The target is a Fido domain-containing protein from the Terrabacteria group.

Target sequence: MTDYKRRPNVAGGRETCAPEDVPREMGRLLSAYEARDEVSFADIVGFHHDLERIHPFQDGNGRVGRLVAFKECLRHGHVPFLIEDSKKAFYYRGLARWESEPGYLLDTCLDSQDSVAALMGAFRIPPLRLAVRRGLRQRDGRVRGPGFHTTPQCAAGIPGVSAAP

Starting binder sequence: MTKEEAQKLVKKLGKALAKMVKDGTISKETAKEYKDKADQVLKDIDDMDSDEYTMELFEIMLAVAKQQ

Here is the predicted structure of the unmutated complex.
């Protein structure tokens, strides 16, 4: 388990959660996410935004946040999104506008989702194989996303957040 | 995706890159960069969980697809 940051950091030039507040804010985020019965793509994007706003680790927040979102999309039967270099300006603007215009980030991520679906087709990766495997996991595959707190151990897909139940 | 599927995917990527070089879509140097990145993922594959190396490969493939 990686410890939470001990010094202030920034995310794309934006202020982030103060180190002393990180445990509380991560706990609130995890609890709210885990309270959801069904997790939509928009819920995952919102969680991703909130995690990046907190920026809980000293380094690696971008990588952890992208990986968590990727894992959560797969767990909940969504095509994942990936932020290409050419889209990073839109992505950071979407993060900055989340409070007033959450659709900006969501649309950026939806566009990315379409691009990922297209690449899966181009390389003959079954376009619903990940989603179908989610469905074939039956009721047991109905798990909380990473960062949801009902069974923190089941959220082990969040490397930097790990066992903070 | 399984490690076997990841290996097959990198093979498919190599074929796609070779075709793009032949068609003039990308240079040999650019194709080598993408192939080396994908080969590095396979070299490190035992150090990553399944979602992690899948994400890395998808990022490479997305970048390649944007060259078309």

Binding was never measured here, and every structure and outcome below comes from a structure prediction model.

The first candidate carries Asp49→Phe, in a binder loop, and is computed to be strongly unfavorable. Asp49 forms a salt bridge with the target's Lys71, which an uncharged aromatic ring cannot do. Losing that pairing may be the cause, but the model finds no reliable placement for this binder, so its contacts cannot be read.

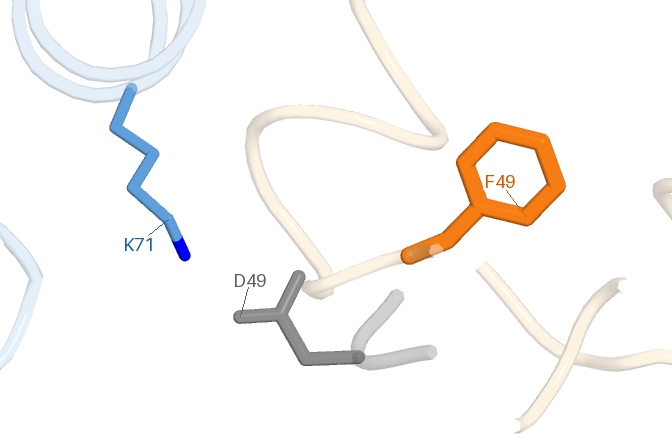
Asp49→Phe overlaid on the earlier pose beside the target's Lys71, with the old side chain gray, the new one orange and target residues blue. Only one of the repeated predictions is pictured each time, with dashes for its possible hydrogen bonds; the text counts only contacts that most of the models share.

Leu9→Tyr in the binder's first helix comes with Leu62→Val in its third. By the model, this candidate is far less likely to bind. Tyr9 still lies against the target's Phe123 and Ile125. The shorter Val62 keeps target Leu119 and picks up Val116, but no longer reaches Leu82, Glu84 or Ser115. Either the lost reach or the added bulk could be responsible.

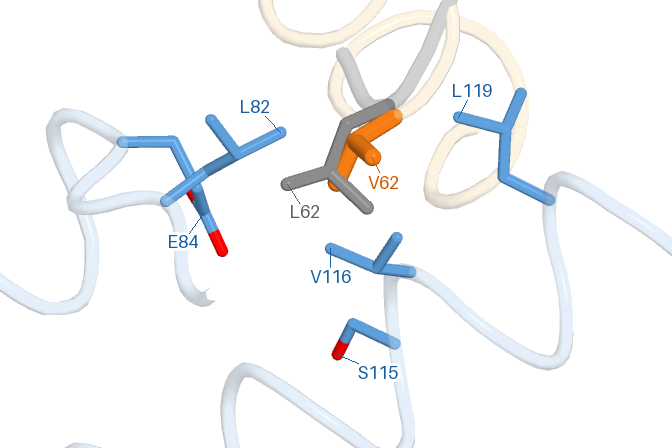
Leu62→Val with the target's Leu82, Glu84, Ser115, Val116 and Leu119.

Glu52→Ala and Met55→Arg, both in the third helix, are computed to be very unfavorable together. Ala52 gives up a salt bridge to the target's Arg63. Arg55 retains methionine's contacts with target Leu67, Phe70 and Leu82, but brings a positive charge close to the target's Arg66. Both swaps plausibly make the binder a poorer match for this basic patch.

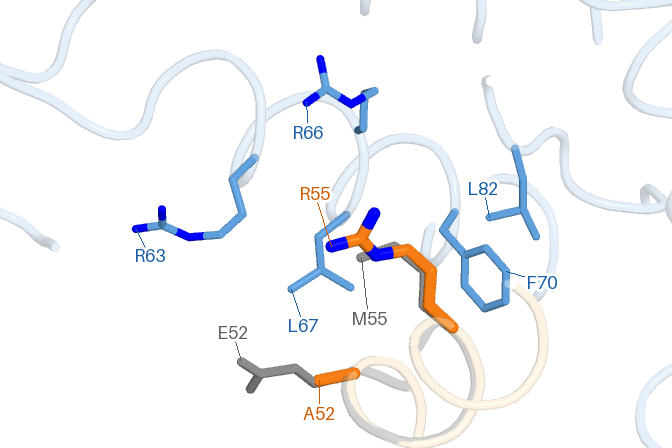
Met55→Arg and Glu52→Ala with the target's Arg63, Arg66, Leu67, Phe70 and Leu82.

With Lys12→Asn and Phe58→Leu, the model rates binding as less likely. Lys12, in the first helix, rests on the target's Phe123 and hydrogen-bonds to its backbone; the shorter asparagine does neither, and binder Leu9 and Leu13 also lose that ring. In the third helix, Phe58 spans a hydrophobic surface formed by target Phe70, Val116, Leu119, Met120 and Ile125, of which leucine keeps only Phe70.

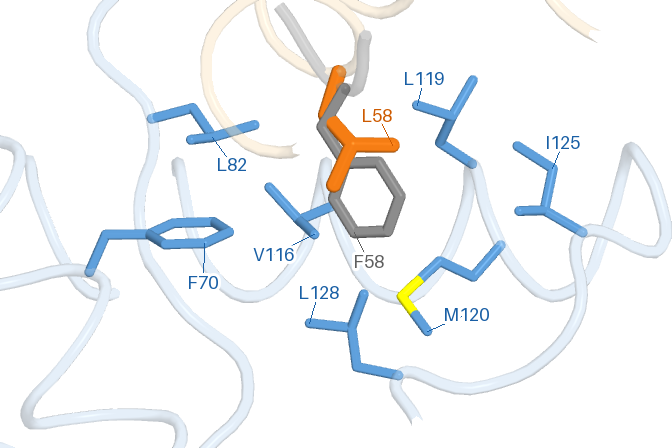
Phe58→Leu with the target's Phe70, Leu82, Val116, Leu119, Met120, Ile125 and Leu128.

Phe58→Leu appears again, now with Ala65→Pro, and the computed effect is about neutral, so the starting design remains the running best. Leu58 touches just the target's Phe70 and Leu82, while position 65 has no lasting target contact as either residue. That so much packing can go at little cost suggests Lys12→Asn hurt the previous candidate, although neither swap is tested alone.

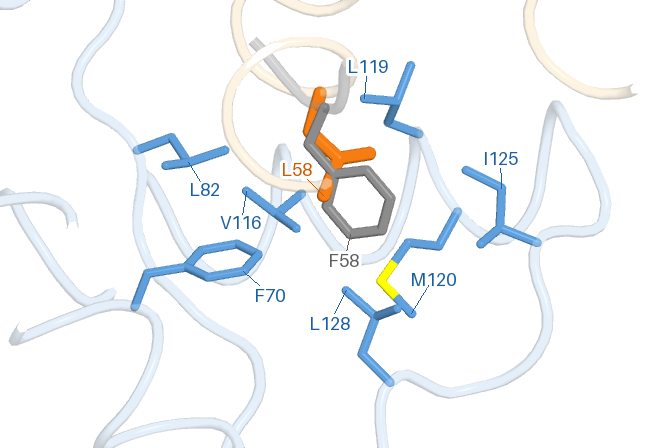
Phe58→Leu among the target's Phe70, Leu82, Val116, Leu119, Met120, Ile125 and Leu128.

A candidate combining Leu13→Met and Leu62→His is much less likely to bind, according to the model. Met13, in the first helix, only grazes the target's Phe123, on which leucine sat. His62 keeps the same target neighbors, including Leu82 and Leu119, but offers them a polar ring. A weaker hold on Phe123 and a poorer hydrophobic match are both possible explanations.

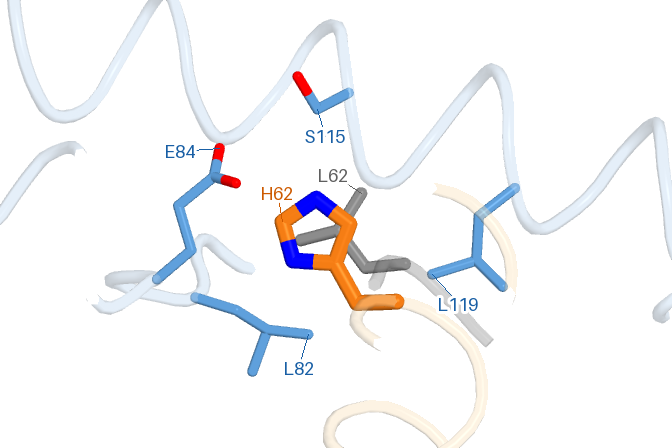
Leu62→His with the target's Leu82, Glu84, Ser115 and Leu119.

On its own, Leu9→Val is computed to be unfavorable. Leucine reaches from the first helix to the target's Phe123 and Ile125, whereas valine, a carbon shorter, loses the former and hardly meets the latter. Greasiness alone seems insufficient here without the length to bridge the gap.

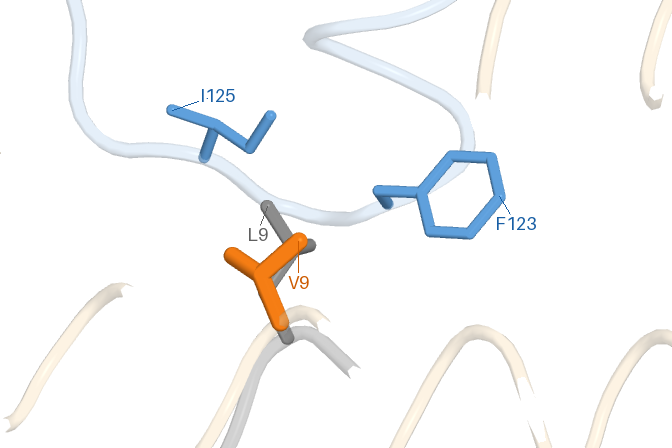
Leu9→Val with the target's Phe123 and Ile125.

Pairing Lys12→Gln with Glu59→Trp makes binding far less likely in the model. Gln12 preserves the hydrogen bond to the backbone of target Phe123 but loses the packing. Trp59, in the third helix, touches target Glu84 as well as Leu82, while the salt bridge from binder Asp51 to target Lys71 disappears. The bulky indole may shift the helix, though the two swaps cannot be separated.

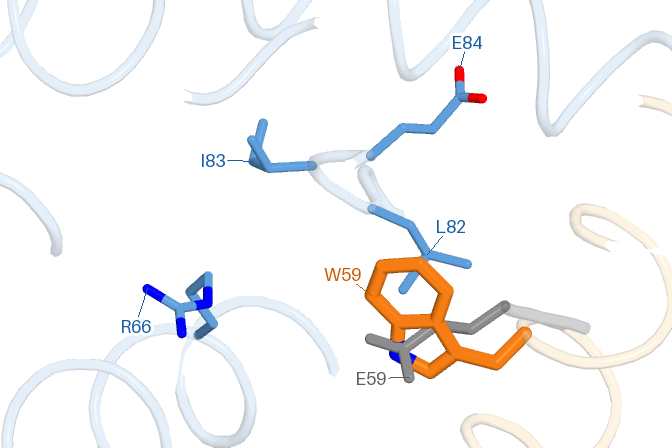
Glu59→Trp with the target's Arg66, Leu82, Ile83 and Glu84.

The single swap Met61→Phe, in the third helix, is computed to be unfavorable. The ring meets the target's Leu119 and Phe123 as methionine does, but binder Leu9, Lys12 and Leu13 all stop packing against Phe123. A large, rigid side chain here appears to crowd the first helix away from that shared partner.

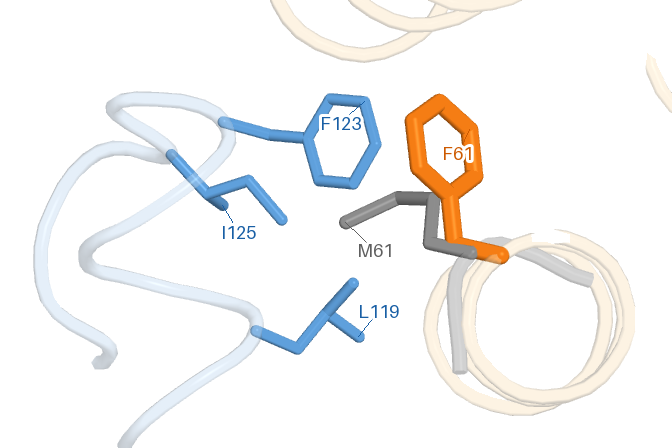
Met61→Phe with the target's Leu119, Phe123 and Ile125.

Glu59→Met leaves the predicted chance of binding essentially unchanged and is not kept. Both side chains lie against the target's Leu82. Elsewhere, binder Lys66 gains a hydrogen bond to target Ser86, and binder Lys12 loses its packing on target Phe123. Position 59 does not seem to require a charge in this design.

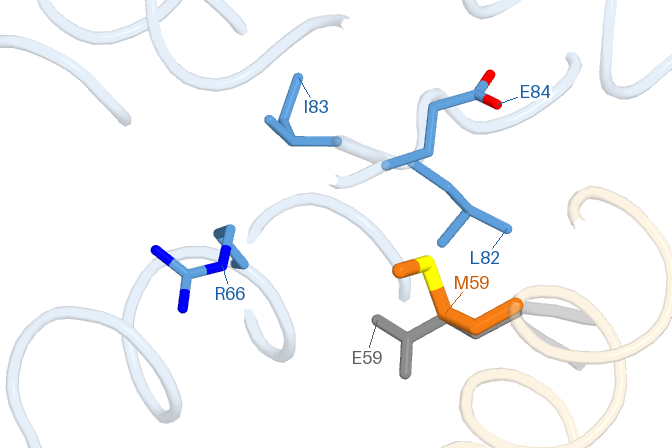
Glu59→Met with the target's Arg66, Leu82, Ile83 and Glu84.

Met61→Leu together with Lys66→Glu, both in the third helix, is computed to be favorable, and this candidate becomes the running best. Leu61 maintains the contacts with target Leu119 and Phe123. Glu66 trades lysine's salt bridge to target Glu84 and hydrogen bond to Ser115 for hydrogen bonds to the backbone and side chain of target Ser86. These may offset its nearness to the target's acidic Glu84 and Asp85, or leucine may simply fit better; neither swap can take the credit alone.

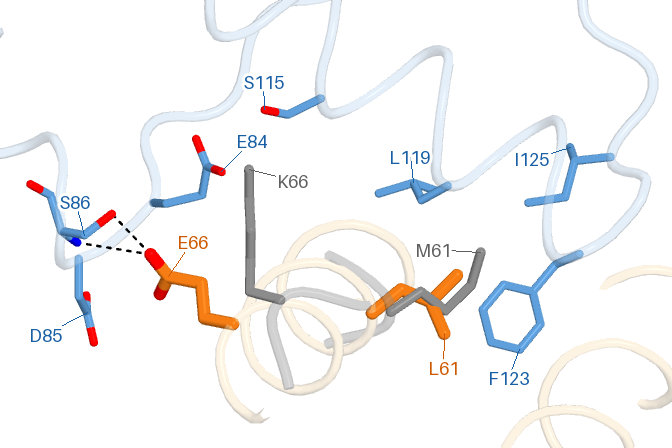
Lys66→Glu and Met61→Leu with the target's Glu84, Asp85, Ser86, Ser115, Leu119, Phe123 and Ile125.

On this new background, Asp51→Phe and Phe58→Val are computed to be strongly unfavorable. The model cannot settle on a bound arrangement, so only the old contacts offer clues. Asp51, early in the third helix, pairs with the target's Lys71, and Phe58 covers the hydrophobic surface around target Phe70. Removing the charge while shrinking the ring to a valine probably weakens both sites.

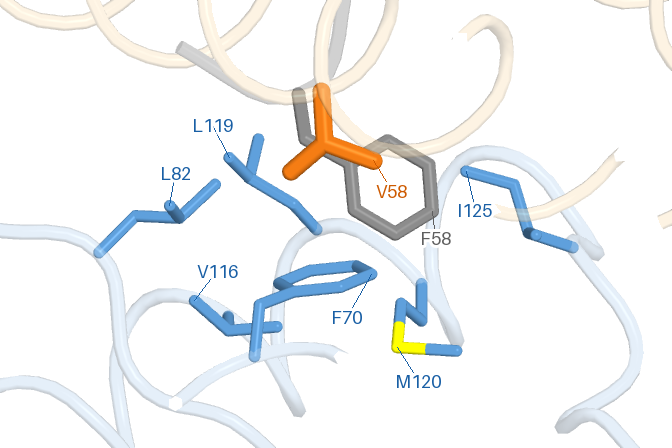
Phe58→Val with the target's Phe70, Leu82, Val116, Leu119, Met120 and Ile125.

Leu9→Phe with Glu66→Arg gives a candidate that the model finds far less likely to bind. The binder's Arg66 restores a salt bridge to target Glu84 and a hydrogen bond to Ser115, but abandons Ser86 and approaches the positive Lys87. Phe9 keeps the target's Phe123 and Ile125, while binder Ala16 loses Phe123. Either swap could be costly, and regaining a salt bridge does not rescue the pair.

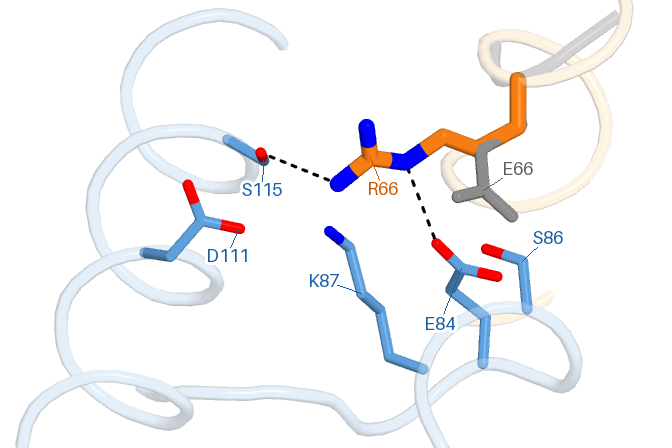
Glu66→Arg, with the old binder overlaid on the new pose, among the target's Glu84, Ser86, Lys87, Asp111 and Ser115.

For Lys12→Arg, the computed outcome is about even, and lysine stays. Arginine reproduces both the packing on target Phe123 and the hydrogen bond to its backbone. Its charge lies near the target's Arg124 without evident penalty, suggesting that either long, basic side chain can serve.

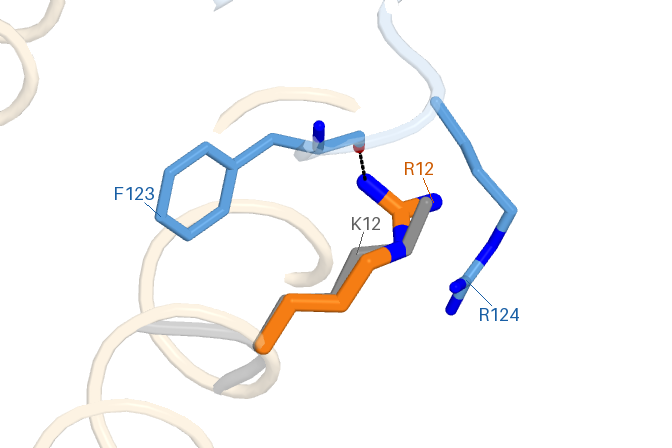
Lys12→Arg with the target's Phe123 and Arg124.

Asp49→Trp is computed to be highly unfavorable. As with phenylalanine at this loop position, no dependable pose emerges. Both aromatics remove the carboxylate that pairs with the target's Lys71, although these candidates cannot distinguish a need for charge from an intolerance of bulk.

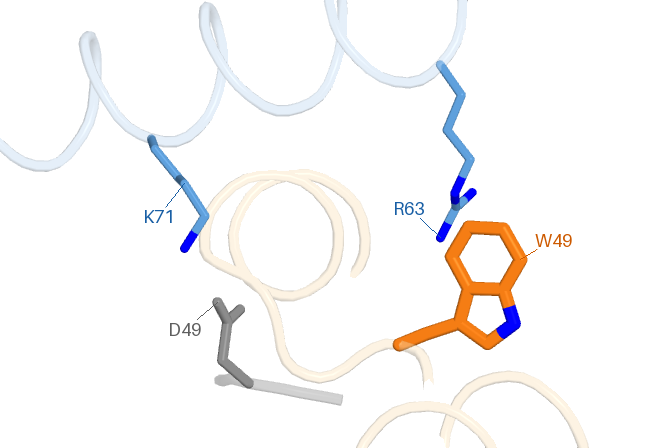
Asp49→Trp overlaid on the earlier pose, with the target's Arg63 and Lys71.

By the model, Glu52→Val lowers the likelihood of binding. Valine still touches the target's Leu67 but cannot form the salt bridge with Arg63. Binder Met55 and Glu59 also lose their contacts with the target's Arg66, including a salt bridge that Glu59 makes in the running best. Glu52 may therefore help seat this whole stretch of helix.

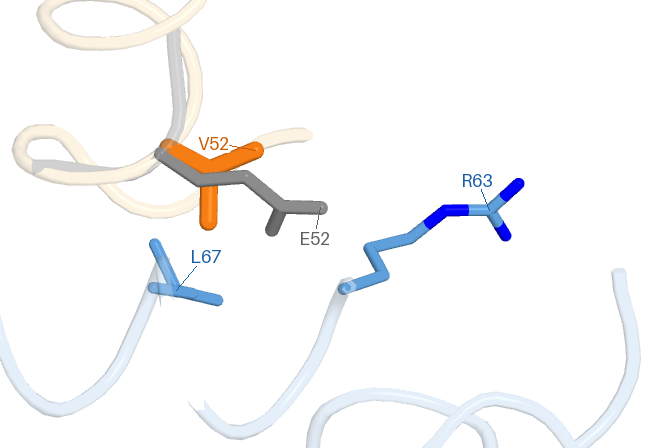
Glu52→Val with the target's Arg63 and Leu67.

Reversing the charge with Glu52→Arg is computed to be unfavorable. Contact with target Leu67 survives, but attraction to Arg63 gives way to neighboring positive charges, and the same contacts with the target's Arg66 are lost. Since neutral valine also fares worse, the missing acid is the simplest shared explanation.

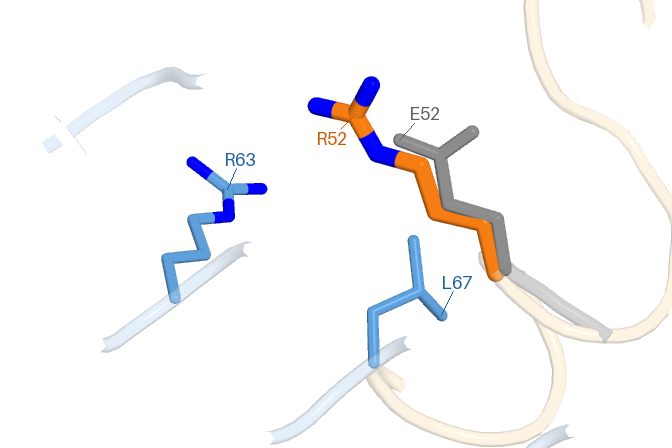
Glu52→Arg with the target's Arg63 and Leu67.

Ala65→Lys, near the end of the third helix, is more likely to bind by the model and is carried into the running best. Neither alanine nor lysine holds a persistent contact with the target, so the interface does not explain the gain. An indirect effect on the binder's helix or overall charge is conceivable.

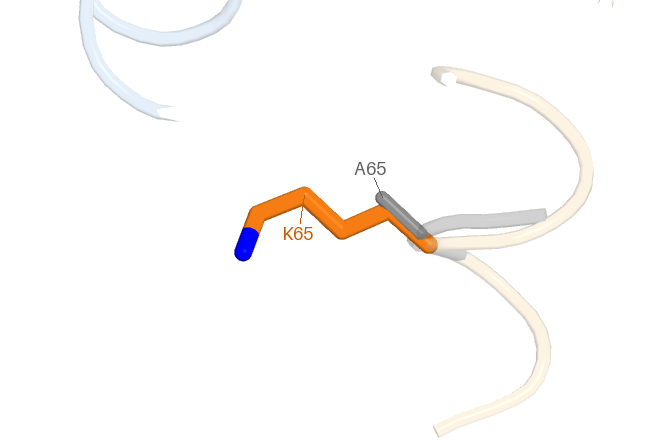
Ala65→Lys, with no target residue close enough to be drawn.

Together, Leu62→Asp and Glu66→Asp are computed to be very unfavorable. Asp62 places a carboxylate against the target's hydrophobic Leu82 and Leu119 and near its negative Glu84. Asp66, shorter than glutamate, loses the hydrogen bonds to target Asp85 and Ser86 yet stays close to Glu84. The pair seems to add repulsion while giving up the interactions that could offset it.

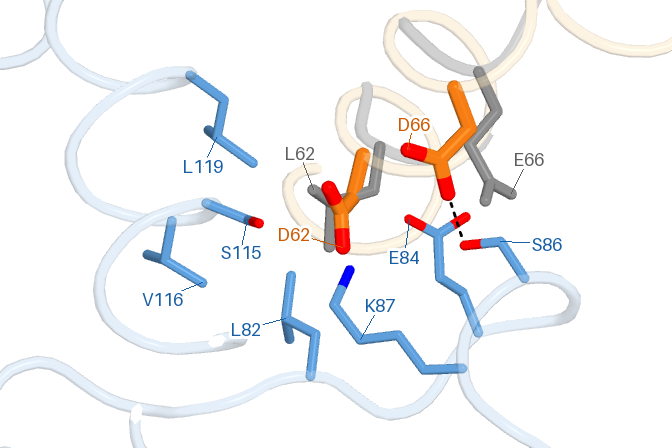
Leu62→Asp and Glu66→Asp with the target's Leu82, Glu84, Ser86, Lys87, Ser115, Val116 and Leu119.

The best design overall carries Met61→Leu, Ala65→Lys and Lys66→Glu. The model is confident in its interface and rates it far more likely to bind than the starting design.

Final binder sequence: MTKEEAQKLVKKLGKALAKMVKDGTISKETAKEYKDKADQVLKDIDDMDSDEYTMELFEILLAVKEQQ

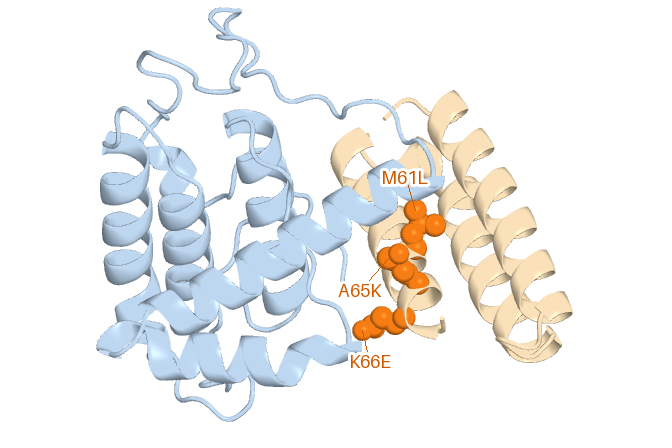
The whole final complex, with the target pale blue, the binder pale orange and the side chains that differ from the start as orange spheres.

Against this target, the predictions favor a hydrophobic center with acidic flanks. Binder Met55, Phe58, Leu61 and Leu62 cover the surface around target Phe70, Leu82 and Leu119, although leucine at 58 is tolerated in one pairing. From the first helix, Leu9 and a long, basic residue at 12 hold the target's Phe123. On one flank, binder Asp49 and Asp51 pair with target Lys71, and Glu52 with Arg63. On the other, binder Glu66 reaches the backbone and side chain of target Ser86. Lysine at binder position 65 is favored for reasons the contacts do not reveal.

The predictions argue against aromatics at binder positions 49 and 61, shortening Leu9 and removing the acid at 52. More tentatively, since the evidence comes from paired swaps, they discourage aromatics at 9, arginine at 55, tryptophan at 59, short or polar residues at 62, and arginine or aspartate at 66.